# Shaping a nanobody against a tail assembly chaperone

A tryptophan on a strand of the target, a tail assembly chaperone, offers a broad aromatic surface. The site around it includes a loop phenylalanine and several acidic side chains.

Target sequence: MALLSKDQINSADDRKWEDVDVPEWHGEVRLLGLTGTERDAYEASFILLGPKGNPIGRNLKDIRAKLLVKCLVDENFERIYTDAETKDVGKKSGAVIDRLYDKAKALSGISEDAAAAKAGNSERGQNEGSTSDSPPTSD

Starting nanobody (VHH): QVQLVESGGGLVQAEGSLRLSCLVSGDTFYNALLGWYRQAPGKQREFVARIFNPDQIKYADSVRGRFTISKDNSKKTLYLQMGSLQPEDTAVYYCRLIRRSSYWGQGTQVTVSS

This is the structural model for those sequences.
């Protein structure tokens, strides 16, 4: 196991995409998973900030469409909707939008709902026990 | 800007092998859809194989099992290893890169004789 160089990191193929059949629309769409920067922009798009610039809540309006406008691309991997066109995507069938949204999340590595649900419950808290080597008794 | 240069074509006997290379210049090689297409005389250009990353490869049915697409990111080079070649594989083979735009190479001739 060797640490990656800067050049190796920059040249890594680390994005995922998928062509998804949409029978309701009689065709396919292409979804490209978000970059880290695009994911930050998506998350920022529903953060509500207070007067001091601190987070005070979330606006979940059009949360599915907001992701999809960033992920829907054409055959050249160029976005086919701008962020300003979120409403246009949001007008489509809720069932189709939800199905595409789930795919877009998977491609982007987004699992906030699962993490949030997990944080709300006790897990099997595996907190033992690797006592790092309890000491040999002193000698 | 972006340039694609194919090499490795030539004349080969049926059942033979050949490896095509496509050198890509420019900064668009990574996280891009790369592929090989071919055009036989009097026919339309057809898809052969494409690669986005090692887990996302697709082949045309006519070449599946005989051809292997791969890439070397350090050399910015796309490859097509062609095995079990048949006369019907005779064509000009083109490299294609898709990111923001579609870019094509000039092609390399592959001729398979009996």
């Amino acid at each position: 196991m060797a640490l990656l160089s800067k050049d190796q990191i920059n040249s890594a193929d680390d994005r995922k995409w998928e062509d998804v059949d949409v029978p309701e629309w009689h065709g396919e769409v292409r979804l490209l998973g978000l970059t880290g920067t695009e994911r930050d922009a998506y998350e920022a798009s529903f953060i509500l900030l207070g007067p001091k610039g601190n987070p005070i809540g979330r606006n979940l309006k059009d949360i599915r469409a907001k992701l999809l406008v960033k992920c829907l691309v054409d055959e050249n991997f160029e976005r086919i909707y701008t962020d300003a066109e979120t409403k246009d995507v949001g007008k489509k069938s809720g069932a189709v939008i939800d199905r595409l949204y789930d795919k877009a999340k998977a491609l982007s590595g987004i699992s906030e709902d699962a993490a949030a649900a997990k944080a709300g419950n006790s897990e099997r808290g595996q907190n033992e026990g690797s006592t790092s080597d309890s000491p040999p008794t002193s000698d | 800007q972006v340039q694609l240069v194919e090499s490795g074509g030539g004349l080969v006997q049926a059942e033979g092998s050949l490896r095509l290379s496509c050198l890509v210049s420019g900064d668009t090689f990574y996280n891009a859809l790369l592929g090989w297409y071919r055009q036989a005389p009097g026919k339309q250009r057809e898809f052969v194989a494409r690669i986005f990353n090692p887990d996302q490869i697709k082949y045309a049915d006519s070449v599946r099992g005989r051809f292997t697409i791969s890439k070397d990111n350090s050399k910015k080079t796309l490859y097509l290893q062609m095995g079990s070649l048949q006369p019907e594989d005779t064509a000009v083979y083109y490299c294609r890169l898709i990111r923001r735009s579609s870019y094509w190479g000039q092609g390399t001739q592959v001729t398979v004789s009996s």

All structures and binding outcomes here are computed, not measured. Residues are numbered sequentially along each chain, without an antibody numbering scheme.

Initially, the binder's CDR1 and CDR2 loops meet target S11, D13 to R15, W17 and F77, while CDR3 lies along target N76 to E78. Framework residues K71 and N73 hold target D13. Each trial modifies the reference, the best design so far, and its swaps carry forward only if the variant outranks it.

## Trial 1: Y30K

Introduced into this binder, Y30K is a predicted setback for binding. The CDR1 tyrosine rests against target S11, and a flexible lysine may replace that flat surface poorly. The variant cannot be placed reliably, so its contacts are unknown.

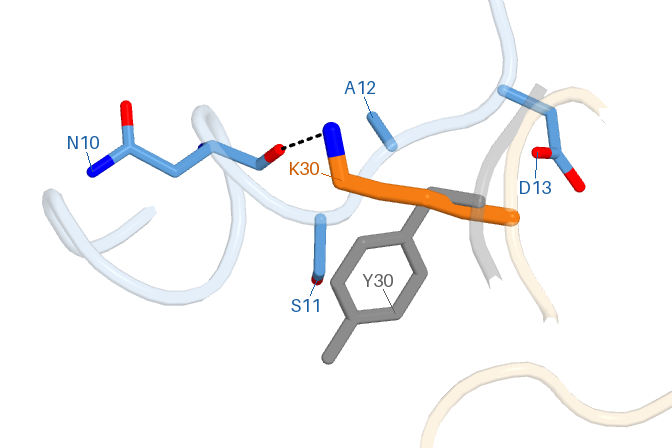
Y30K near target N10 to D13, with the old side chain gray, the new one orange and target residues blue. Here and below, any dashes link polar atoms that lie close in one sampled model; the description keeps to bonds found in a majority of the models.

## Trial 2: Y30R, L33N, I98N and S101K

Against the reference, the Y30R, L33N, I98N and S101K variant loses heavily on predicted affinity. Binder L33 originally touches target W17 and F77, and I98 touches target N76 and F77. Two polar asparagines probably cover those rings less well, though the added charges could also contribute.

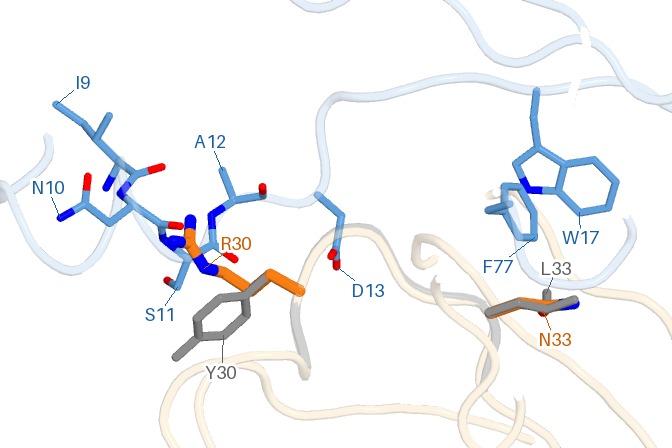
Y30R and L33N overlaid on the reference pose, near target S11, W17 and F77.

## Trial 3: L33R

The computed verdict on L33R is much worse binding. This swap alone replaces the leucine beside target W17 and F77 with a long, charged side chain, which the space plausibly cannot accommodate.

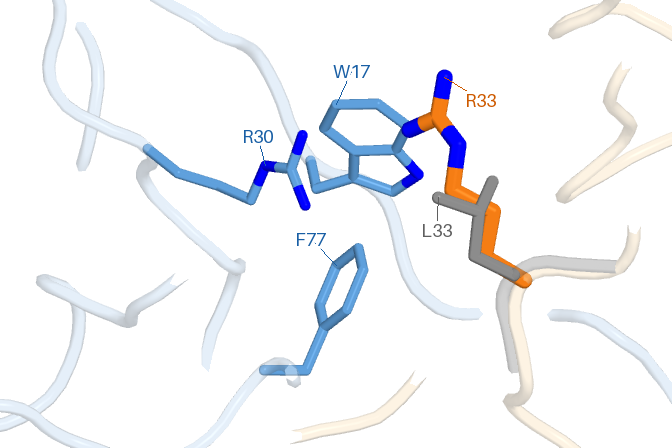
L33R overlaid on the reference pose, near target W17, R30 and F77.

## Trial 4: N31D and F52M

The binder is altered by N31D and F52M, and its modelled grip loosens. Binder N31 hydrogen-bonds with target D13, D14 and R15, so an aspartate may be repelled by the two acids. Methionine meanwhile removes the CDR2 ring lying against target R15, W17 and F77.

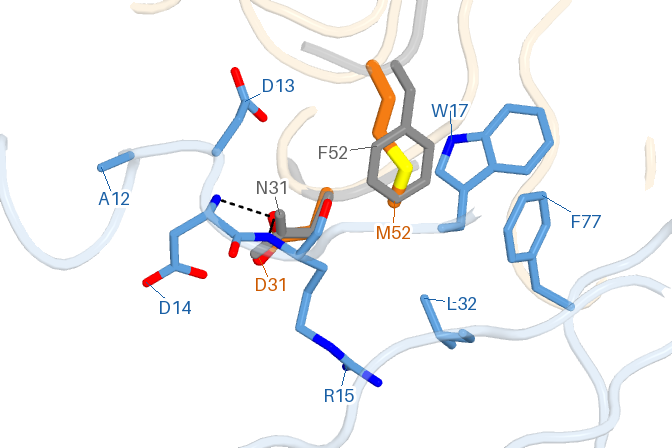
N31D and F52M near target D13, D14, R15, W17 and F77.

## Trial 5: Y30Q and F52M

In the Y30Q and F52M variant, predicted recognition of the target is far poorer. The binder gives up two rings, one at target S11 and one at R15, W17 and F77. Lost packing is a likely cause, but neither swap is isolated.

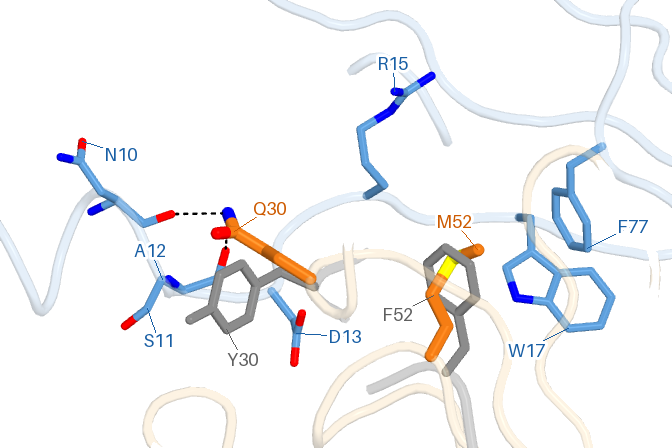
Y30Q and F52M near target S11, R15, W17 and F77.

## Trial 6: Y30E and L33F

For Y30E with L33F, the prediction is weaker binding than the reference. Glutamate replaces the ring at target S11 and brings negative charge near target D13. Phenylalanine keeps binder position 33 hydrophobic but may crowd target W17 and F77.

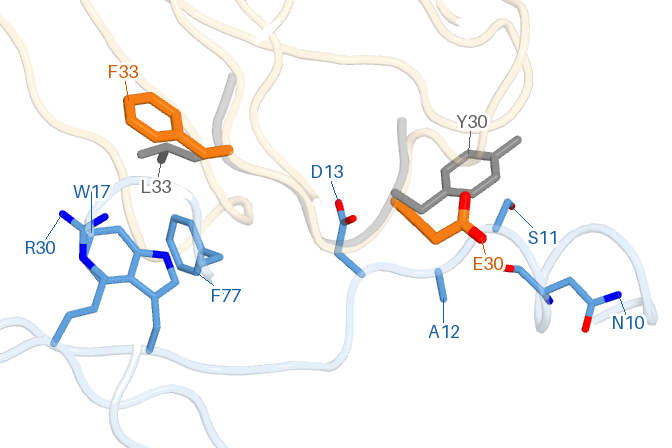
Y30E and L33F near target S11, D13, W17 and F77.

## Trial 7: F52T

Introduced alone, F52T is a large setback for predicted binding. A small, branched threonine probably cannot span target R15, W17 and F77 as phenylalanine does, which suggests that this ring anchors the interface.

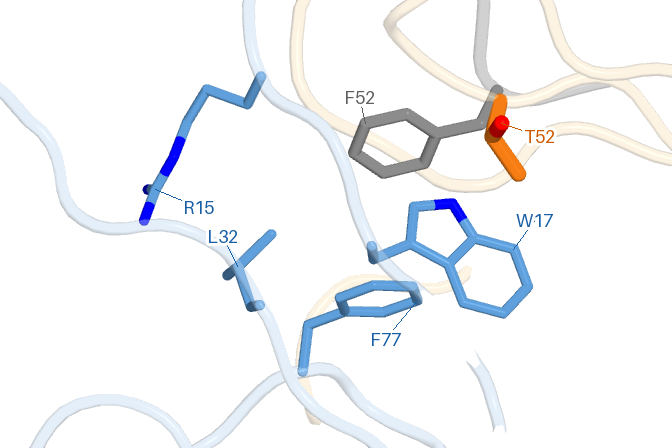
F52T overlaid on the reference pose, near target R15, W17, L32 and F77.

## Trial 8: Y30K, R50W, F52M and R100S

Against the reference, the Y30K, R50W, F52M and R100S variant falls far behind on computed affinity. Besides the rings at binder positions 30 and 52, it replaces arginines that lean on target W17 (binder R50) and E78 (binder R100). With no dependable pose, the loss cannot be apportioned.

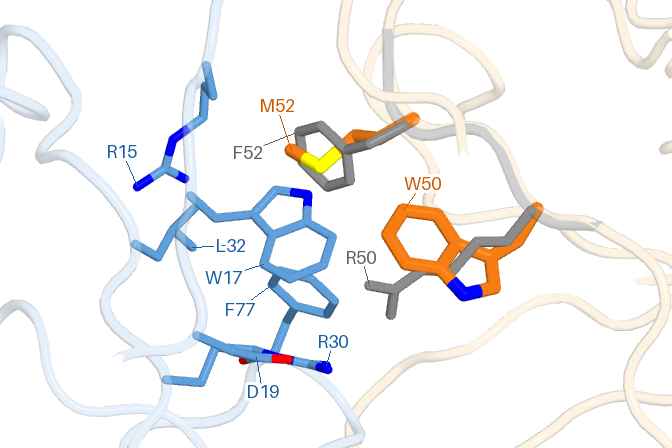
R50W and F52M overlaid on the reference pose, near target R15, W17 and F77.

## Trial 9: I98V

The computed verdict on I98V is improved binding, and this variant becomes the reference. Valine, one carbon smaller, keeps this CDR3 position against target N76 and F77. The partners are unchanged, so these contacts do not explain the gain.

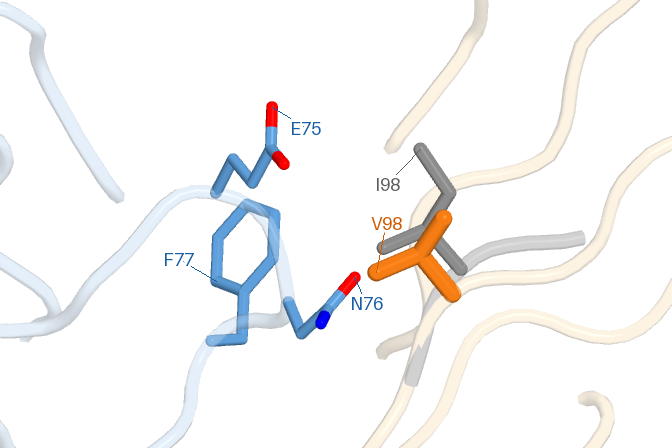
I98V near target E75, N76 and F77.

## Trial 10: L33P and R100Q

With L33P and R100Q, the binder's modelled grip loosens sharply. Binder L33 touches target F77, and proline may distort the backbone there. Glutamine could keep binder R100's backbone hydrogen bond to target N76, but removes a positive charge beside target E78.

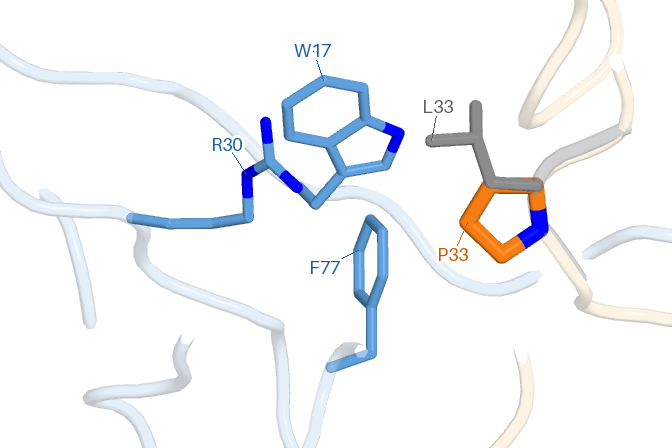
L33P overlaid on the reference pose, near target W17, R30 and F77.

## Trial 11: L33T, R50H, Q56F and S102E

In the L33T, R50H, Q56F and S102E variant, predicted recognition is better, and all four swaps enter the reference. The pose shifts. In CDR2, Q56's hydrogen bond to the target W17 backbone gives way to a phenylalanine nestled against target W17, R30 and F77, whose flat groups suit a ring. Binder position 33 leaves target F77, its new threonine hydrogen-bonding to the target N76 backbone.

Binder H50 gives up target W17 and only grazes E75 and N76, while binder E102 has no lasting partner. Elsewhere, binder F52 gains target L32, binder N53 and P54 settle against target D13, and binder N31 loses its bonds to target D13 and the D14 backbone. The new aromatic packing is an attractive explanation, but no single swap can take the credit.

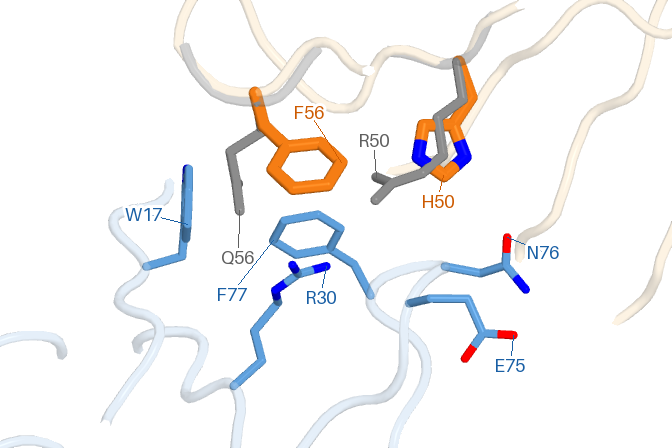
Q56F and R50H near target W17, R30, N76 and F77, with the old binder overlaid on the new pose.

## Trial 12: P54D and F56E

For P54D with F56E, the prediction is greatly weakened binding. Binder P54 touches target D13, where aspartate would bring like charges together. Glutamate removes the ring from target W17, R30 and F77, and either change could be costly.

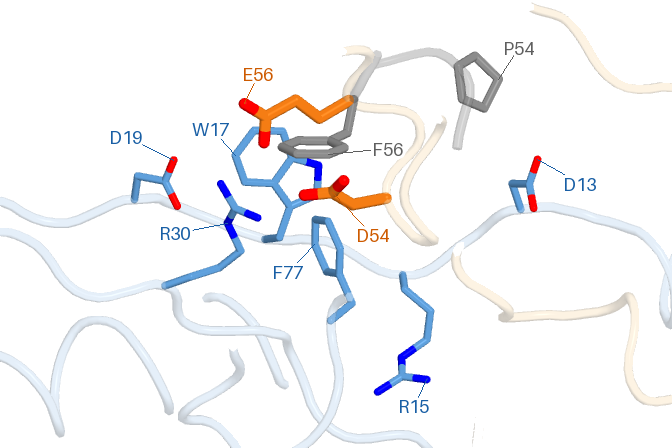
P54D and F56E overlaid on the reference pose, near target D13, W17, R30 and F77.

## Trial 13: F52H, N53G, R96G and V98I

Introduced together, F52H, N53G, R96G and V98I are a major predicted setback. Histidine puts a more polar ring beside target L32 and F77. The glycines replace residues that hydrogen-bond to the target R15 backbone (binder N53) and to target N76 (binder R96), and may slacken the loops. V98I also reverses an earlier gain.

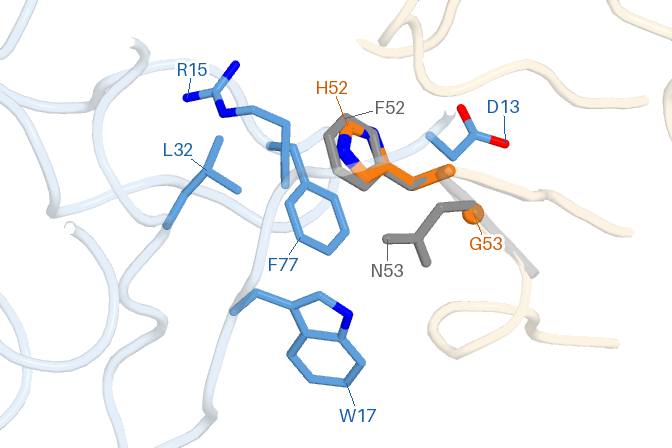
F52H and N53G overlaid on the reference pose, near target D13, R15, L32 and F77.

## Trial 14: N31T, F56E, R99H and R100K

Against the reference, the N31T, F56E, R99H and R100K variant loses by a wide margin on predicted affinity. Binder N31 and R99 only brush the target, and R100's hydrogen bond to target E78 uses backbone. Suspicion therefore falls on losing the F56 ring, though that swap is not tested alone.

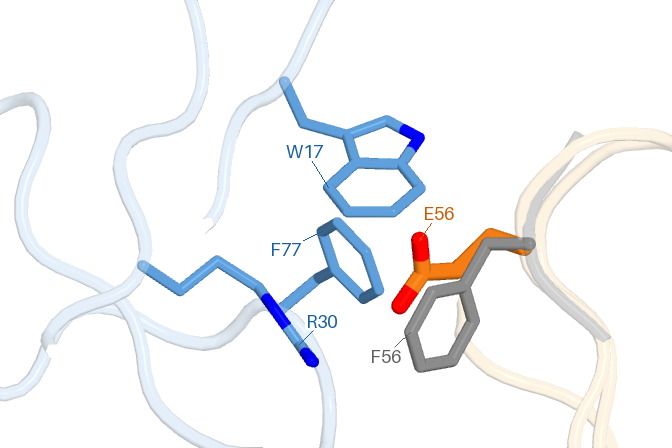
F56E overlaid on the reference pose, near target W17, R30 and F77.

## Trial 15: F52E

The computed verdict on F52E is far worse binding. In the reference, the phenylalanine lies against hydrophobic target L32 and F77. A carboxylate there would presumably shed water with little in return. As with F52T, the ring appears hard to replace.

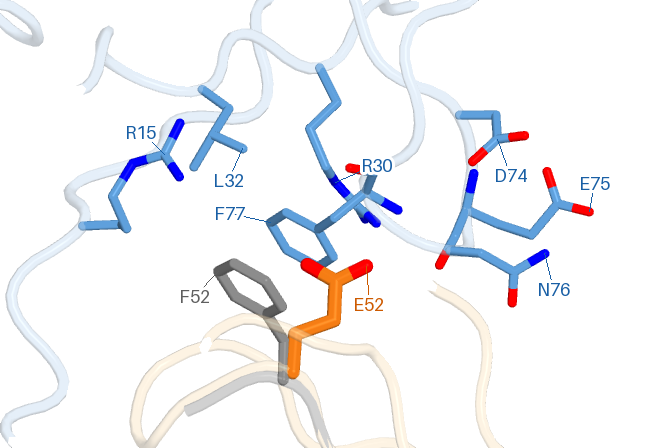
F52E overlaid on the reference pose, near target R15, L32 and F77.

## Trial 16: T33I and F56S

The binder is altered by T33I and F56S, and its expected grip loosens greatly. Isoleucine lacks the hydroxyl that threonine can offer the target N76 backbone. Serine is probably too small to bridge target W17, R30 and F77.

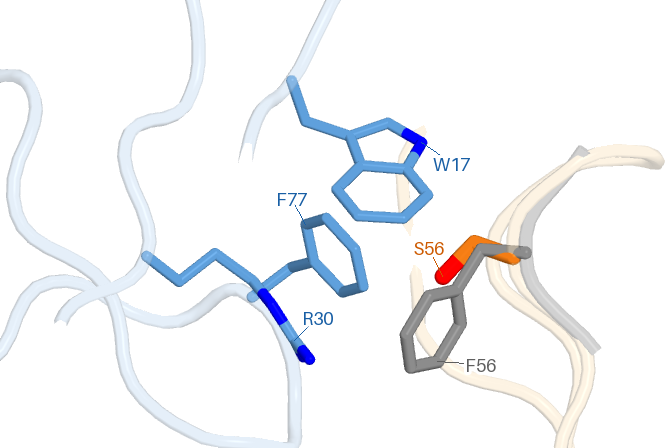
F56S overlaid on the reference pose, near target W17, R30 and F77.

## Trial 17: Y30K and S101G

In the Y30K and S101G variant, predicted recognition is better, and both swaps are kept. The pose shifts again. Binder K30 retains tyrosine's contact with target S11 and adds hydrogen bonds to the backbone of target N10 and A12, at a helix end where free carbonyls suit an ammonium group. Binder G101 skims target E78, whereas serine had no steady partner.

Y30K alone ranks worse in trial 1. Its different showing here may reflect the intervening swaps, the altered pose or the accompanying glycine.

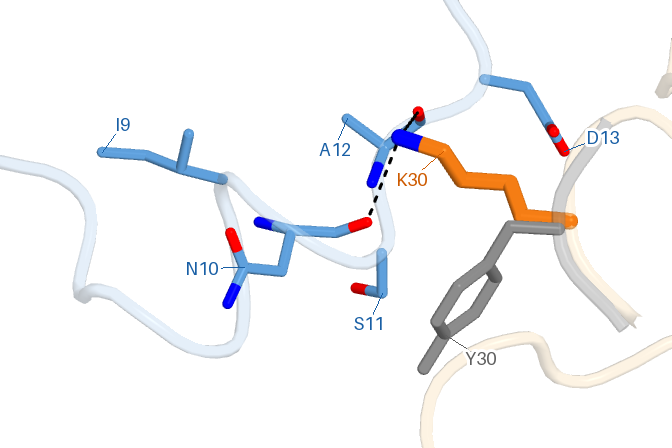
Y30K near target N10, S11 and A12.

## The resulting design

The best design overall: QVQLVESGGGLVQAEGSLRLSCLVSGDTFKNATLGWYRQAPGKQREFVAHIFNPDFIKYADSVRGRFTISKDNSKKTLYLQMGSLQPEDTAVYYCRLVRRGEYWGQGTQVTVSS

It carries Y30K, L33T, R50H, Q56F, I98V, S101G and S102E. Its predicted binding is far better than that of the starting nanobody, although the modelled interface is only moderately confident.

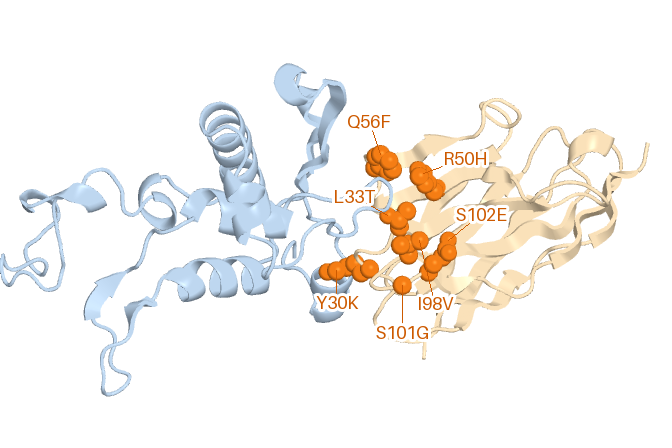
The final complex, with the target pale blue, the binder pale orange and side chains that differ from the start as orange spheres.

## What this target wants

The predictions favor phenylalanines at binder positions 52 and 56, covering the target surface formed by W17, R30, L32 and F77. The evidence is firmest for F52, where single swaps are very costly. Along the target N76 loop, they favor valine over isoleucine at binder position 98 and, in combination with other swaps, a small hydrogen-bonding threonine at 33.

Polar contacts surround this core. Binder K71 and N73 hold target D13, binder N53 reaches the target R15 backbone, and binder R96 and R100 engage target N76 and E78. Lysine at binder position 30 can bond to the helix end, but is favored only in the later design, alongside G101.

The predictions argue against small or polar replacements for either phenylalanine, against bulky residues or proline at binder position 33, and against new acids near target D13, though much of this rests on swaps made together.